The target was UPF0235 protein E3J40_04600 from a Dehalococcoidia bacterium.

Target sequence: MEKEQVIVWVRVQPNASRNEVLGFKNGVLRVRIAAPPIKGKANQELIQYFSHILGIKKSTLTIAKGTTSKRKALGISGLTPDQVREQLAKLAMPKKGRPPV

Starting binder: ESERLGREAVRLYRASVRAGMSVRRARSLRRAVLRAAARGDLRLARRYTGDFWFSLQQVVFRNPAAEELYRELQAEVAADQ

A model of the two together, with the target as the first chain:
């Protein structure tokens, strides 16, 4: 059976000093990405970062919308909606100084 | 901030029911935000607000007709910043 895909809308802040999930604001998950916003480098880093913190293969992650935009629709297969919700809730703390995963 | 999160929870509730979320589920999610905000626990209120958004996103994903409604909600909340 095909796994259920989870969609998360993200806003990427490129050129950051580290990868970091900041939290939801206005229905968008805010994420800092340690890569420049050129030639898809920020998109590649975003996918690699989420692959790492969620423990899933990069091939189960897509950028369905907003390839050239700071706002992107991130598609996640390989986890259930509950698993994604729990992981994002732990990572999306609004306090600064949160250690990277 | 407490008041703004309360207004956001009400907007989320209305949009969620219109998008096809059960009234019981939407009411429960709204109540969680409002209770945390009323206690002054803004960190928890923001966490529950994120949970509400996430739950709505999954409903909208399964109901593409609700995508415009979702974008309208995002705009309303952004204007209340």
């Amino acid at each position: 059976m095909e796994k259920e895909q989870v969609i998360v809308w993200v806003r990427v802040q490129p050129n950051a000093s580290r990868n970091e999930v900041l939290g939801f604001k206005n229905g968008v998950l805010r994420v800092r990405i340690a890569a420049p916003p050129i030639k898809g480098k920020a998109n590649q880093e975003l996918i690699q970062y989420f692959s790492h913190i969620l423990g899933i293969k990069k091939s189960t992650l897509t950028i369905a919308k907003g390839t050239t935009s700071k706002r992107k629709a991130l598609g996640i297969s390989g986890l259930t909606p509950d698993q994604v919700r729990e992981q994002l809730a732990k990572l999306a703390m609004p306090k600064k100084g949160r250690p990277p995963v | 901030e407490s008041e703004r999160l309360g207004r956001e929870a009400v907007r989320l509730y209305r949009a969620s029911v219109r998008a096809g979320m059960s009234v019981r589920r939407a009411r429960s999610l709204r109540r969680a935000v409002l209770r945390a905000a009323a206690r002054g626990d803004l960190r928890l209120a923001r966490r529950y607000t994120g949970d509400f958004w996430f739950s709505l996103q999954q409903v909208v994903f399964r109901n593409p007709a609700a995508e415009e409604l979702y974008r309208e909600l995002q705009a309303e909340v952004a204007a209340d910043q």

Every structure described here, and every gain, loss or lack of effect, was estimated by computation rather than measured.

The first round, Tyr70→Phe/Ala78→Asp in the binder's fourth helix, scored above the starting design and became the incumbent. Ala78 had only grazed target Asn26, whereas aspartate supplied a carboxylate that hydrogen-bonded to it. Position 70 traded faint contacts with target Trp9 and Gly27 for an equally faint one with Asn26. The hydrogen bond offered a plausible explanation, but neither substitution was tested alone.

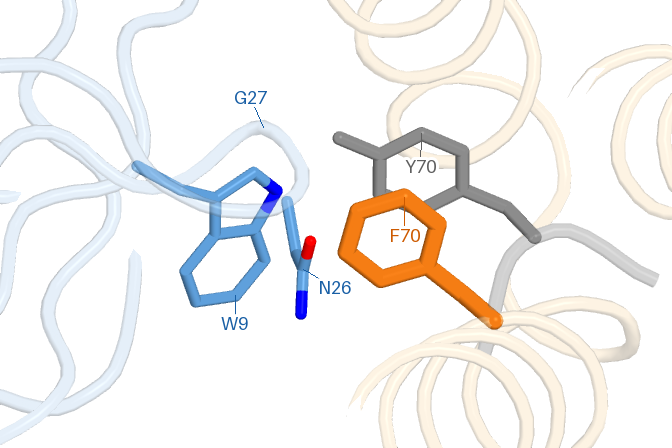
Tyr70→Phe with target Trp9, Asn26 and Gly27, showing the old side chain in gray, the new one in orange and target residues in blue. Each close-up shows one of several predicted models, with close polar atoms joined by dashes; some don't hold up in repeat predictions, and the text doesn't count them.

Glu8→Lys, in the first helix, left predicted affinity about the same and was not kept. Glutamate had made no lasting contact and lysine merely brushed target Asn26, so the reversed charge apparently had little to act on.

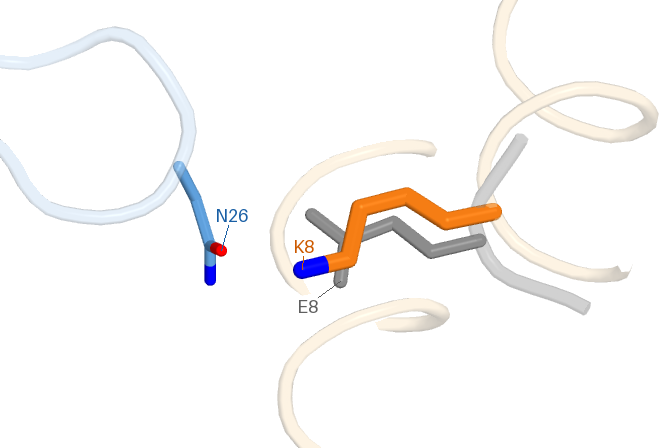
Glu8→Lys with target Asn26.

With Gly50→Leu, in the third helix, the binder was predicted to bind far more tightly, and this variant became the incumbent. Glycine had scarcely reached target Arg85, but leucine settled against target Phe24 and Leu88, probably covering a hydrophobic patch that glycine left open. Nearby, binder Arg47 gained contact with target Ala89 and Met93, and binder Trp53 with target Phe24.

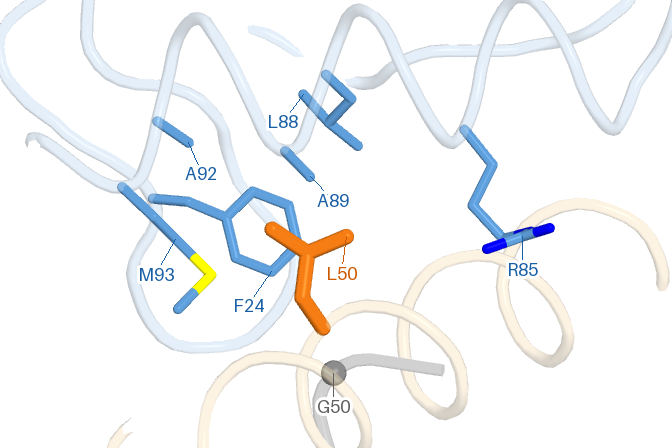
Gly50→Leu with target Phe24, Arg85, Leu88 and their neighbours.

The modelled interface deteriorated sharply with Trp53→His/Asp78→His. His53 retained tryptophan's contacts with target Phe24, Asn26 and Gly27, adding Lys25 and a hydrogen bond to the Gly27 backbone. His78, however, lost aspartate's salt bridge to target Lys25, and binder Leu50 came away from target Leu88. The missing charge, the smaller ring at 53 or both could have been responsible.

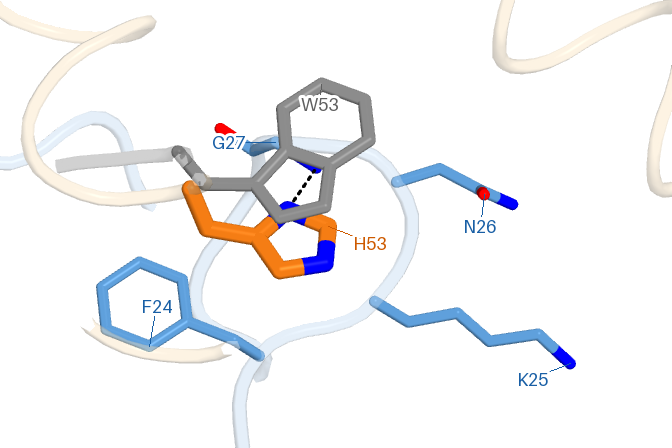
Trp53→His with target Phe24, Lys25, Asn26 and Gly27.

Gln57→Pro/Gln58→Glu scored far below the incumbent. Gln57 had rested on target Trp9 and Gly27, hydrogen-bonding to the latter's backbone, while Gln58 had both lain against target Ile7 and bonded to its backbone. The variant could not be placed reliably, so its contacts were unknown. Proline may have distorted the third helix, and glutamate lacks glutamine's side-chain hydrogen-bond donor.

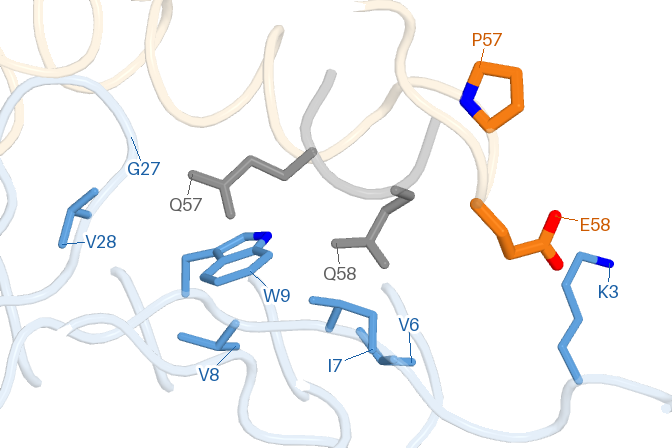
Gln57→Pro/Gln58→Glu laid onto the earlier design's pose, with target residues including Ile7, Trp9 and Gly27.

Phe54→Ser was expected to reduce affinity greatly. The ring had sat among target Val6, Pro81, Val84 and Arg85, of which serine only skimmed the last. A small polar side chain presumably left this largely hydrophobic pocket empty, and a new hydrogen bond from the binder's Phe61 backbone to target Lys65 did not compensate.

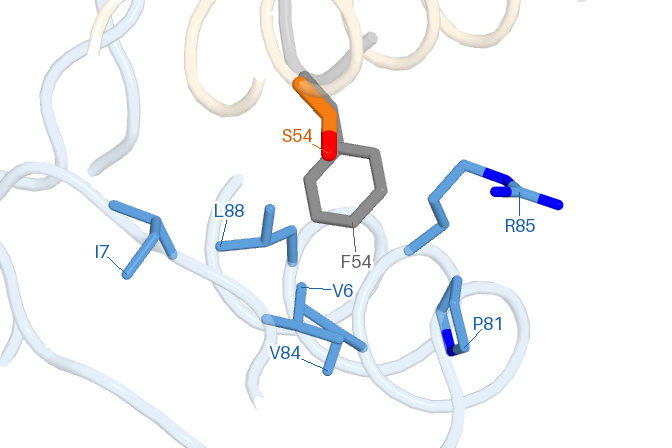
Phe54→Ser with target Val6, Pro81, Val84, Arg85 and surrounding residues.

Leu50→Phe/Gln58→Asn was predicted to destabilize the complex. Phe50 reached beyond target Phe24 and Leu88 to Arg85, Ala89 and Met93, and Asn58 preserved glutamine's interactions with target Ile7. Yet binder Arg47 lost target Met93, and binder Gln57 lost its bond to target Gly27. Broader contact was not enough, and this round could not apportion the cost.

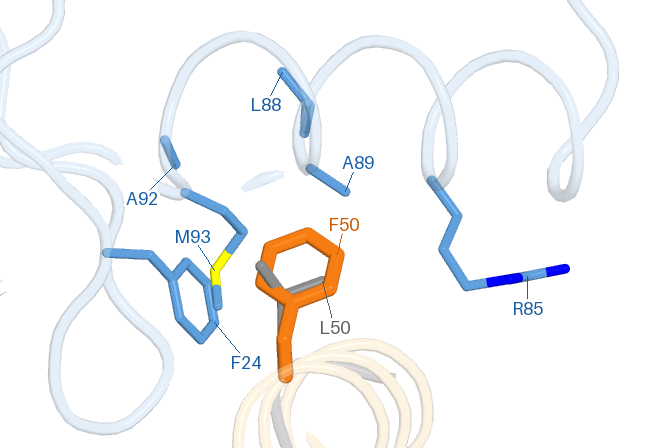
Leu50→Phe with target residues including Phe24, Leu88, Ala89 and Met93.

Arg11→Leu scored level with the incumbent, which stayed in place. Neither side chain at this first-helix position engaged the target steadily, so the added hydrophobic surface had no evident partner.

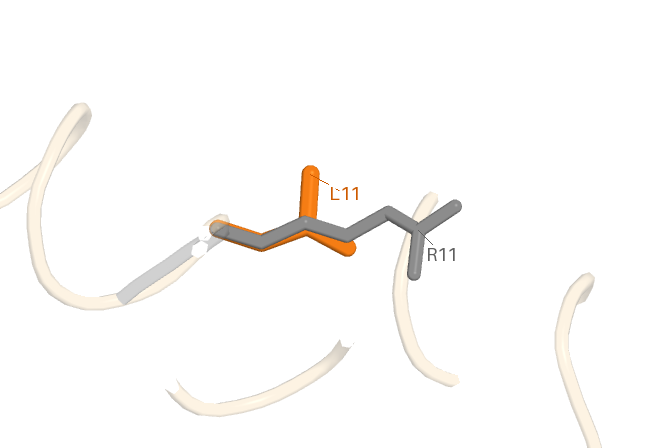
Arg11→Leu, with no target residue near enough to draw.

The Gln58→Tyr variant was predicted to bind far more weakly. No trustworthy arrangement of the complex emerged, leaving the cause uncertain. A bulky, rigid ring may not have fitted where the flexible glutamine met the backbone of target Ile7.

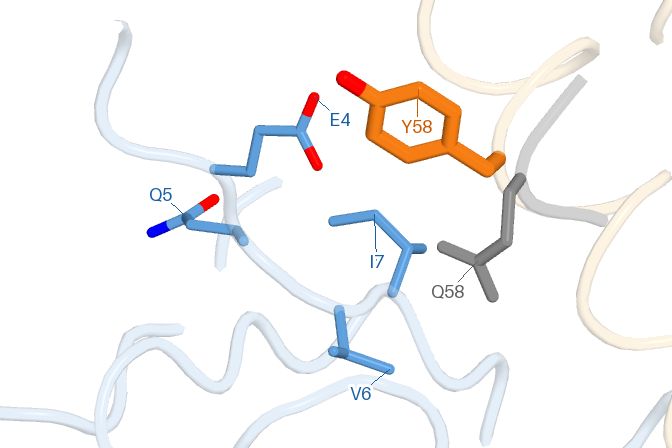
Gln58→Tyr with target Glu4, Gln5, Val6 and Ile7.

Arg47→Trp, in the third helix, was expected to reduce affinity. Tryptophan maintained contact with target Ala89 and Met93 but gave up the salt bridge to Glu86. That pairing seemingly mattered more than relieving repulsion from target Arg85 or bringing binder Phe54 against target Leu88.

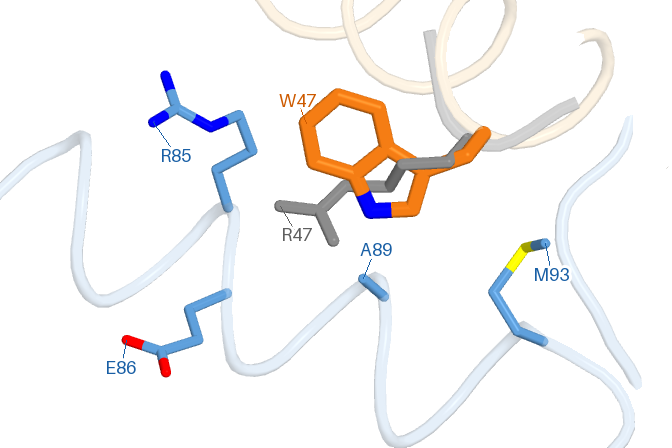
Arg47→Trp with target Arg85, Glu86, Ala89 and Met93.

Under Asp51→Glu/Phe61→Gly, both in the third helix, the modelled interface deteriorated severely. Glu51 still touched target Arg85, but without the salt bridge, and Gly61 kept none of the ring's contacts with target Ile7, Ala64 and Lys65. Binder Gln58 also stopped leaning on Ile7. Lost nonpolar burial, a more flexible helix and the broken charge pair could each have contributed.

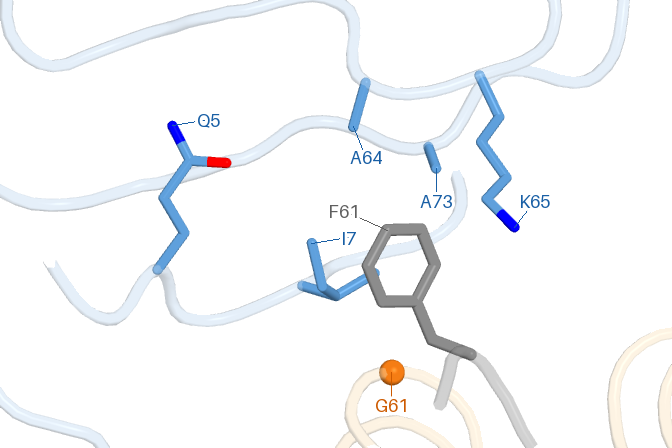
Phe61→Gly with target Gln5, Ile7, Ala64, Lys65 and Ala73.

Gln58→Asn alone scored below the incumbent. The shorter amide still bonded to the backbone of target Ile7 but no longer nestled against that residue, and binder Gln57 moved its hydrogen bond from target Gly27 to Ile7. The Gly27 bond had also vanished with Leu50→Phe/Gln58→Asn, suggesting that part of the cost arose through the neighbouring glutamine.

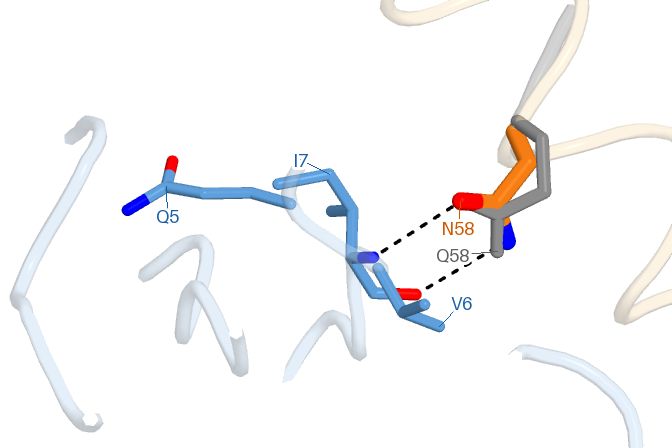
Gln58→Asn with target Gln5, Val6 and Ile7.

Gln57→Gly was predicted to stabilize the complex greatly and was carried forward. Glutamine's bond to target Gly27 disappeared, and the glycine backbone instead hydrogen-bonded to target Trp9. Binder Phe61 and Phe70 closed in on that tryptophan, and binder Phe54 reached target Leu88, although the Arg47 and Gln81 side chains of the binder each gave up some contact. Glycine usually costs helix stability, but here removing the side chain probably made room for a closer fit around Trp9.

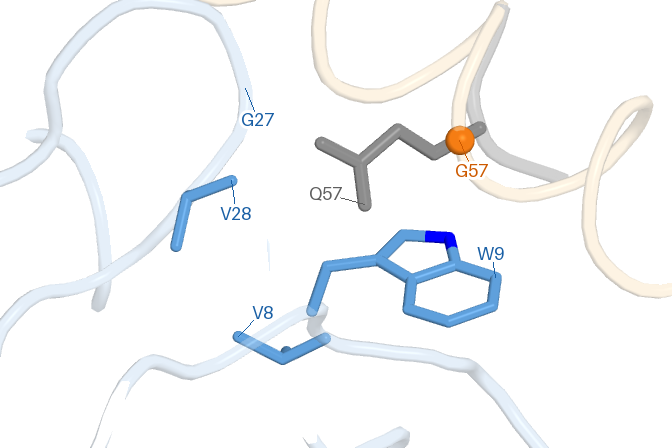
Gln57→Gly with target Val8, Trp9, Gly27 and Val28.

Glu67→Asp, in the fourth helix, made no appreciable difference to predicted affinity and was set aside. The shorter acid lost the salt bridge to target Lys65 and only grazed Trp9, implying that this bridge contributed little.

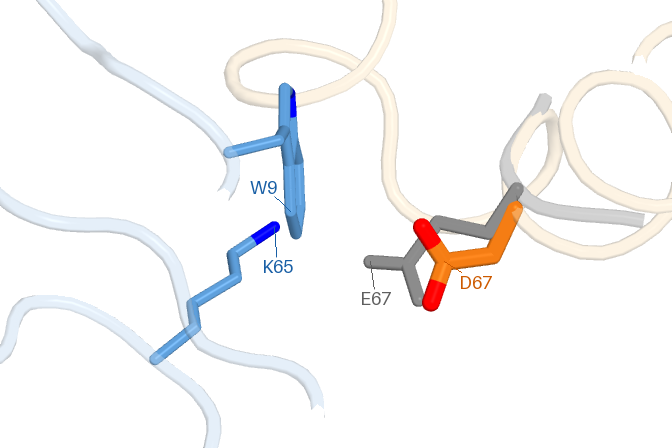
Glu67→Asp with target Trp9 and Lys65.

Phe61→Met/Asp78→Asn scored on a par with the incumbent and did not replace it. Methionine, also large and nonpolar, covered target Ile7, Trp9, Ala64 and Lys65, though the Ala73 contact and the hydrogen bond to Lys65 were gone. Asn78 exchanged the salt bridge to target Lys25 and the hydrogen bond to Asn26 for glancing contacts. Binder Val60 newly met target Trp9, perhaps offsetting these losses.

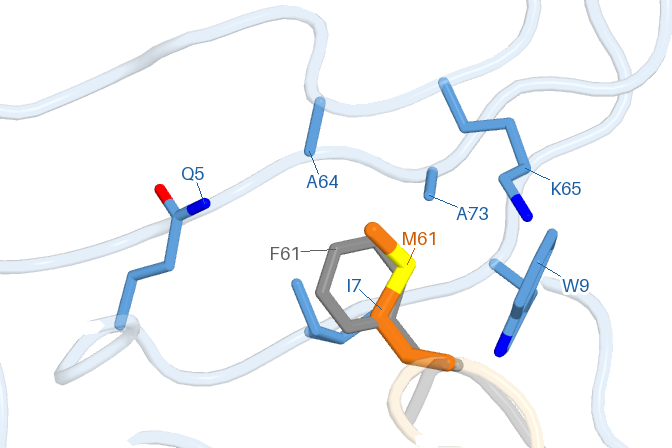
Phe61→Met with target residues including Ile7, Trp9, Ala64 and Lys65.

Gln58→Asn, now beside Gly57, was predicted to be roughly neutral and was not adopted. Asparagine kept both the close contact with target Ile7 and the bond to its backbone, while binder Phe70 slipped off target Gly27. The earlier penalty thus appeared to depend on context, possibly on having Gln57 to disturb.

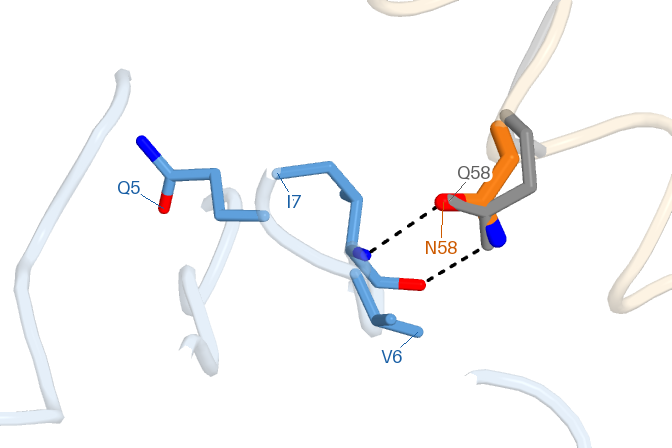
Gln58→Asn shown against target Gln5, Val6 and Ile7.

Expected affinity held steady with Asp51→Phe, and the incumbent stood. The ring lay against target Arg85 without aspartate's salt bridge, while binder Arg47 and Trp53 lost target Ala89 and Phe24, respectively. Either the bridge was worth little or contact along the arginine made up for it.

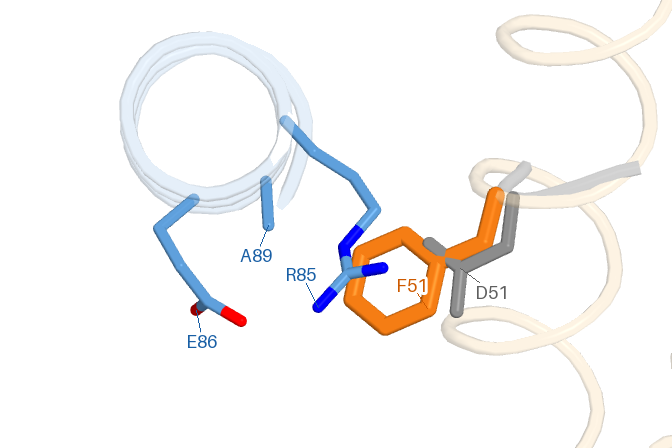
Asp51→Phe with target Arg85, Glu86 and Ala89.

Gly57→Ala/Leu69→Gln was predicted to bind more weakly. Ala57 lost the backbone hydrogen bond to target Trp9, binder Phe61 drew away from that ring, and the backbone of binder Gln74 released target Asn26. Position 69, in the fourth helix, had no steady contact before or after. Crowding by the added methyl group would fit these changes, although an indirect effect of Gln69 was not excluded.

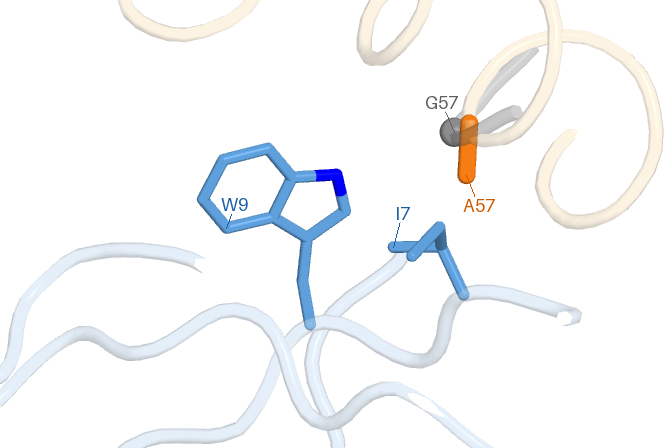
Gly57→Ala with target Ile7 and Trp9.

Phe54→Asp was predicted to destabilize the complex severely. Phenylalanine had engaged target Val6, Pro81, Val84, Arg85 and Leu88, whereas aspartate held none of them, and the binder shifted on the target. As with serine, a small polar group seemed unable to replace the ring, and burying a charge would have added to the cost.

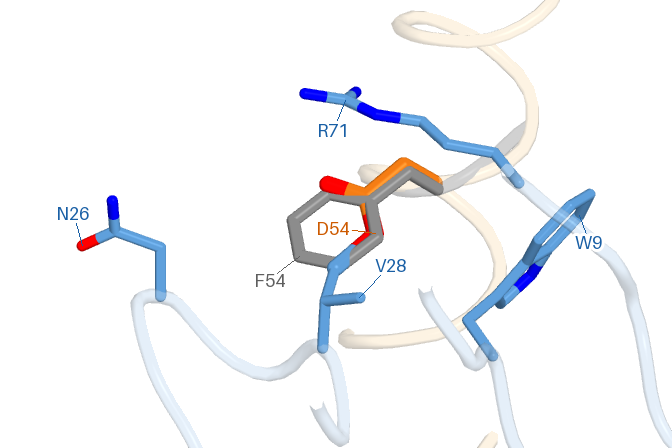
Phe54→Asp with the old binder laid onto the new pose, alongside target Trp9, Asn26, Val28 and Arg71.

The best design overall carried Gly50→Leu/Gln57→Gly/Tyr70→Phe/Ala78→Asp. It scored far above the start, and its interface was modelled with confidence.

Final binder: ESERLGREAVRLYRASVRAGMSVRRARSLRRAVLRAAARGDLRLARRYTLDFWFSLGQVVFRNPAAEELFRELQAEVDADQ

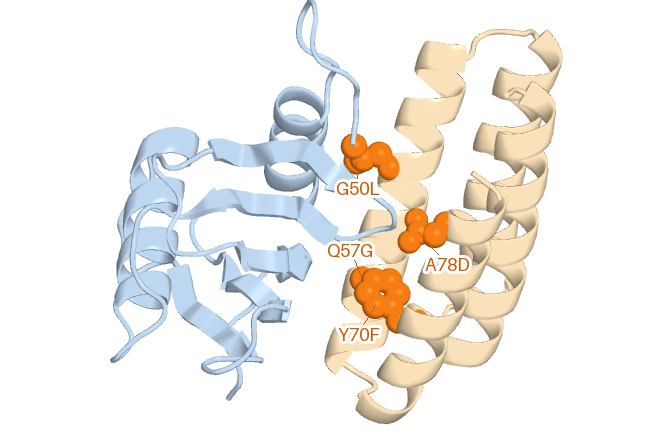
The whole final complex, with the target pale blue, the binder pale orange and side chains differing from the start as orange spheres.

The predictions favored an interface carried by the binder's third helix. Position 54 called for a large hydrophobic residue in the target pocket of Val6, Pro81, Val84, Arg85 and Leu88, and position 50 for leucine against target Phe24 and Leu88. Glycine did best at 57, apparently letting target Trp9 reach the binder's backbone and its Phe61 and Phe70 rings. An amide suited position 58, facing the backbone of target Ile7, with asparagine matching glutamine only beside Gly57. Arginine was preferred to tryptophan at 47, opposite target Glu86.

Paired substitutions gave less certain support to a bulky nonpolar residue at 61, and to binder Trp53 and Asp78 along the target stretch from Phe24 to Gly27. The salt bridges from binder positions 51 and 67 each looked dispensable, and the changes at 8 and 11 were immaterial. The models argued against small polar or charged residues at 54, tyrosine at 58 and, probably, anything larger than glycine at 57.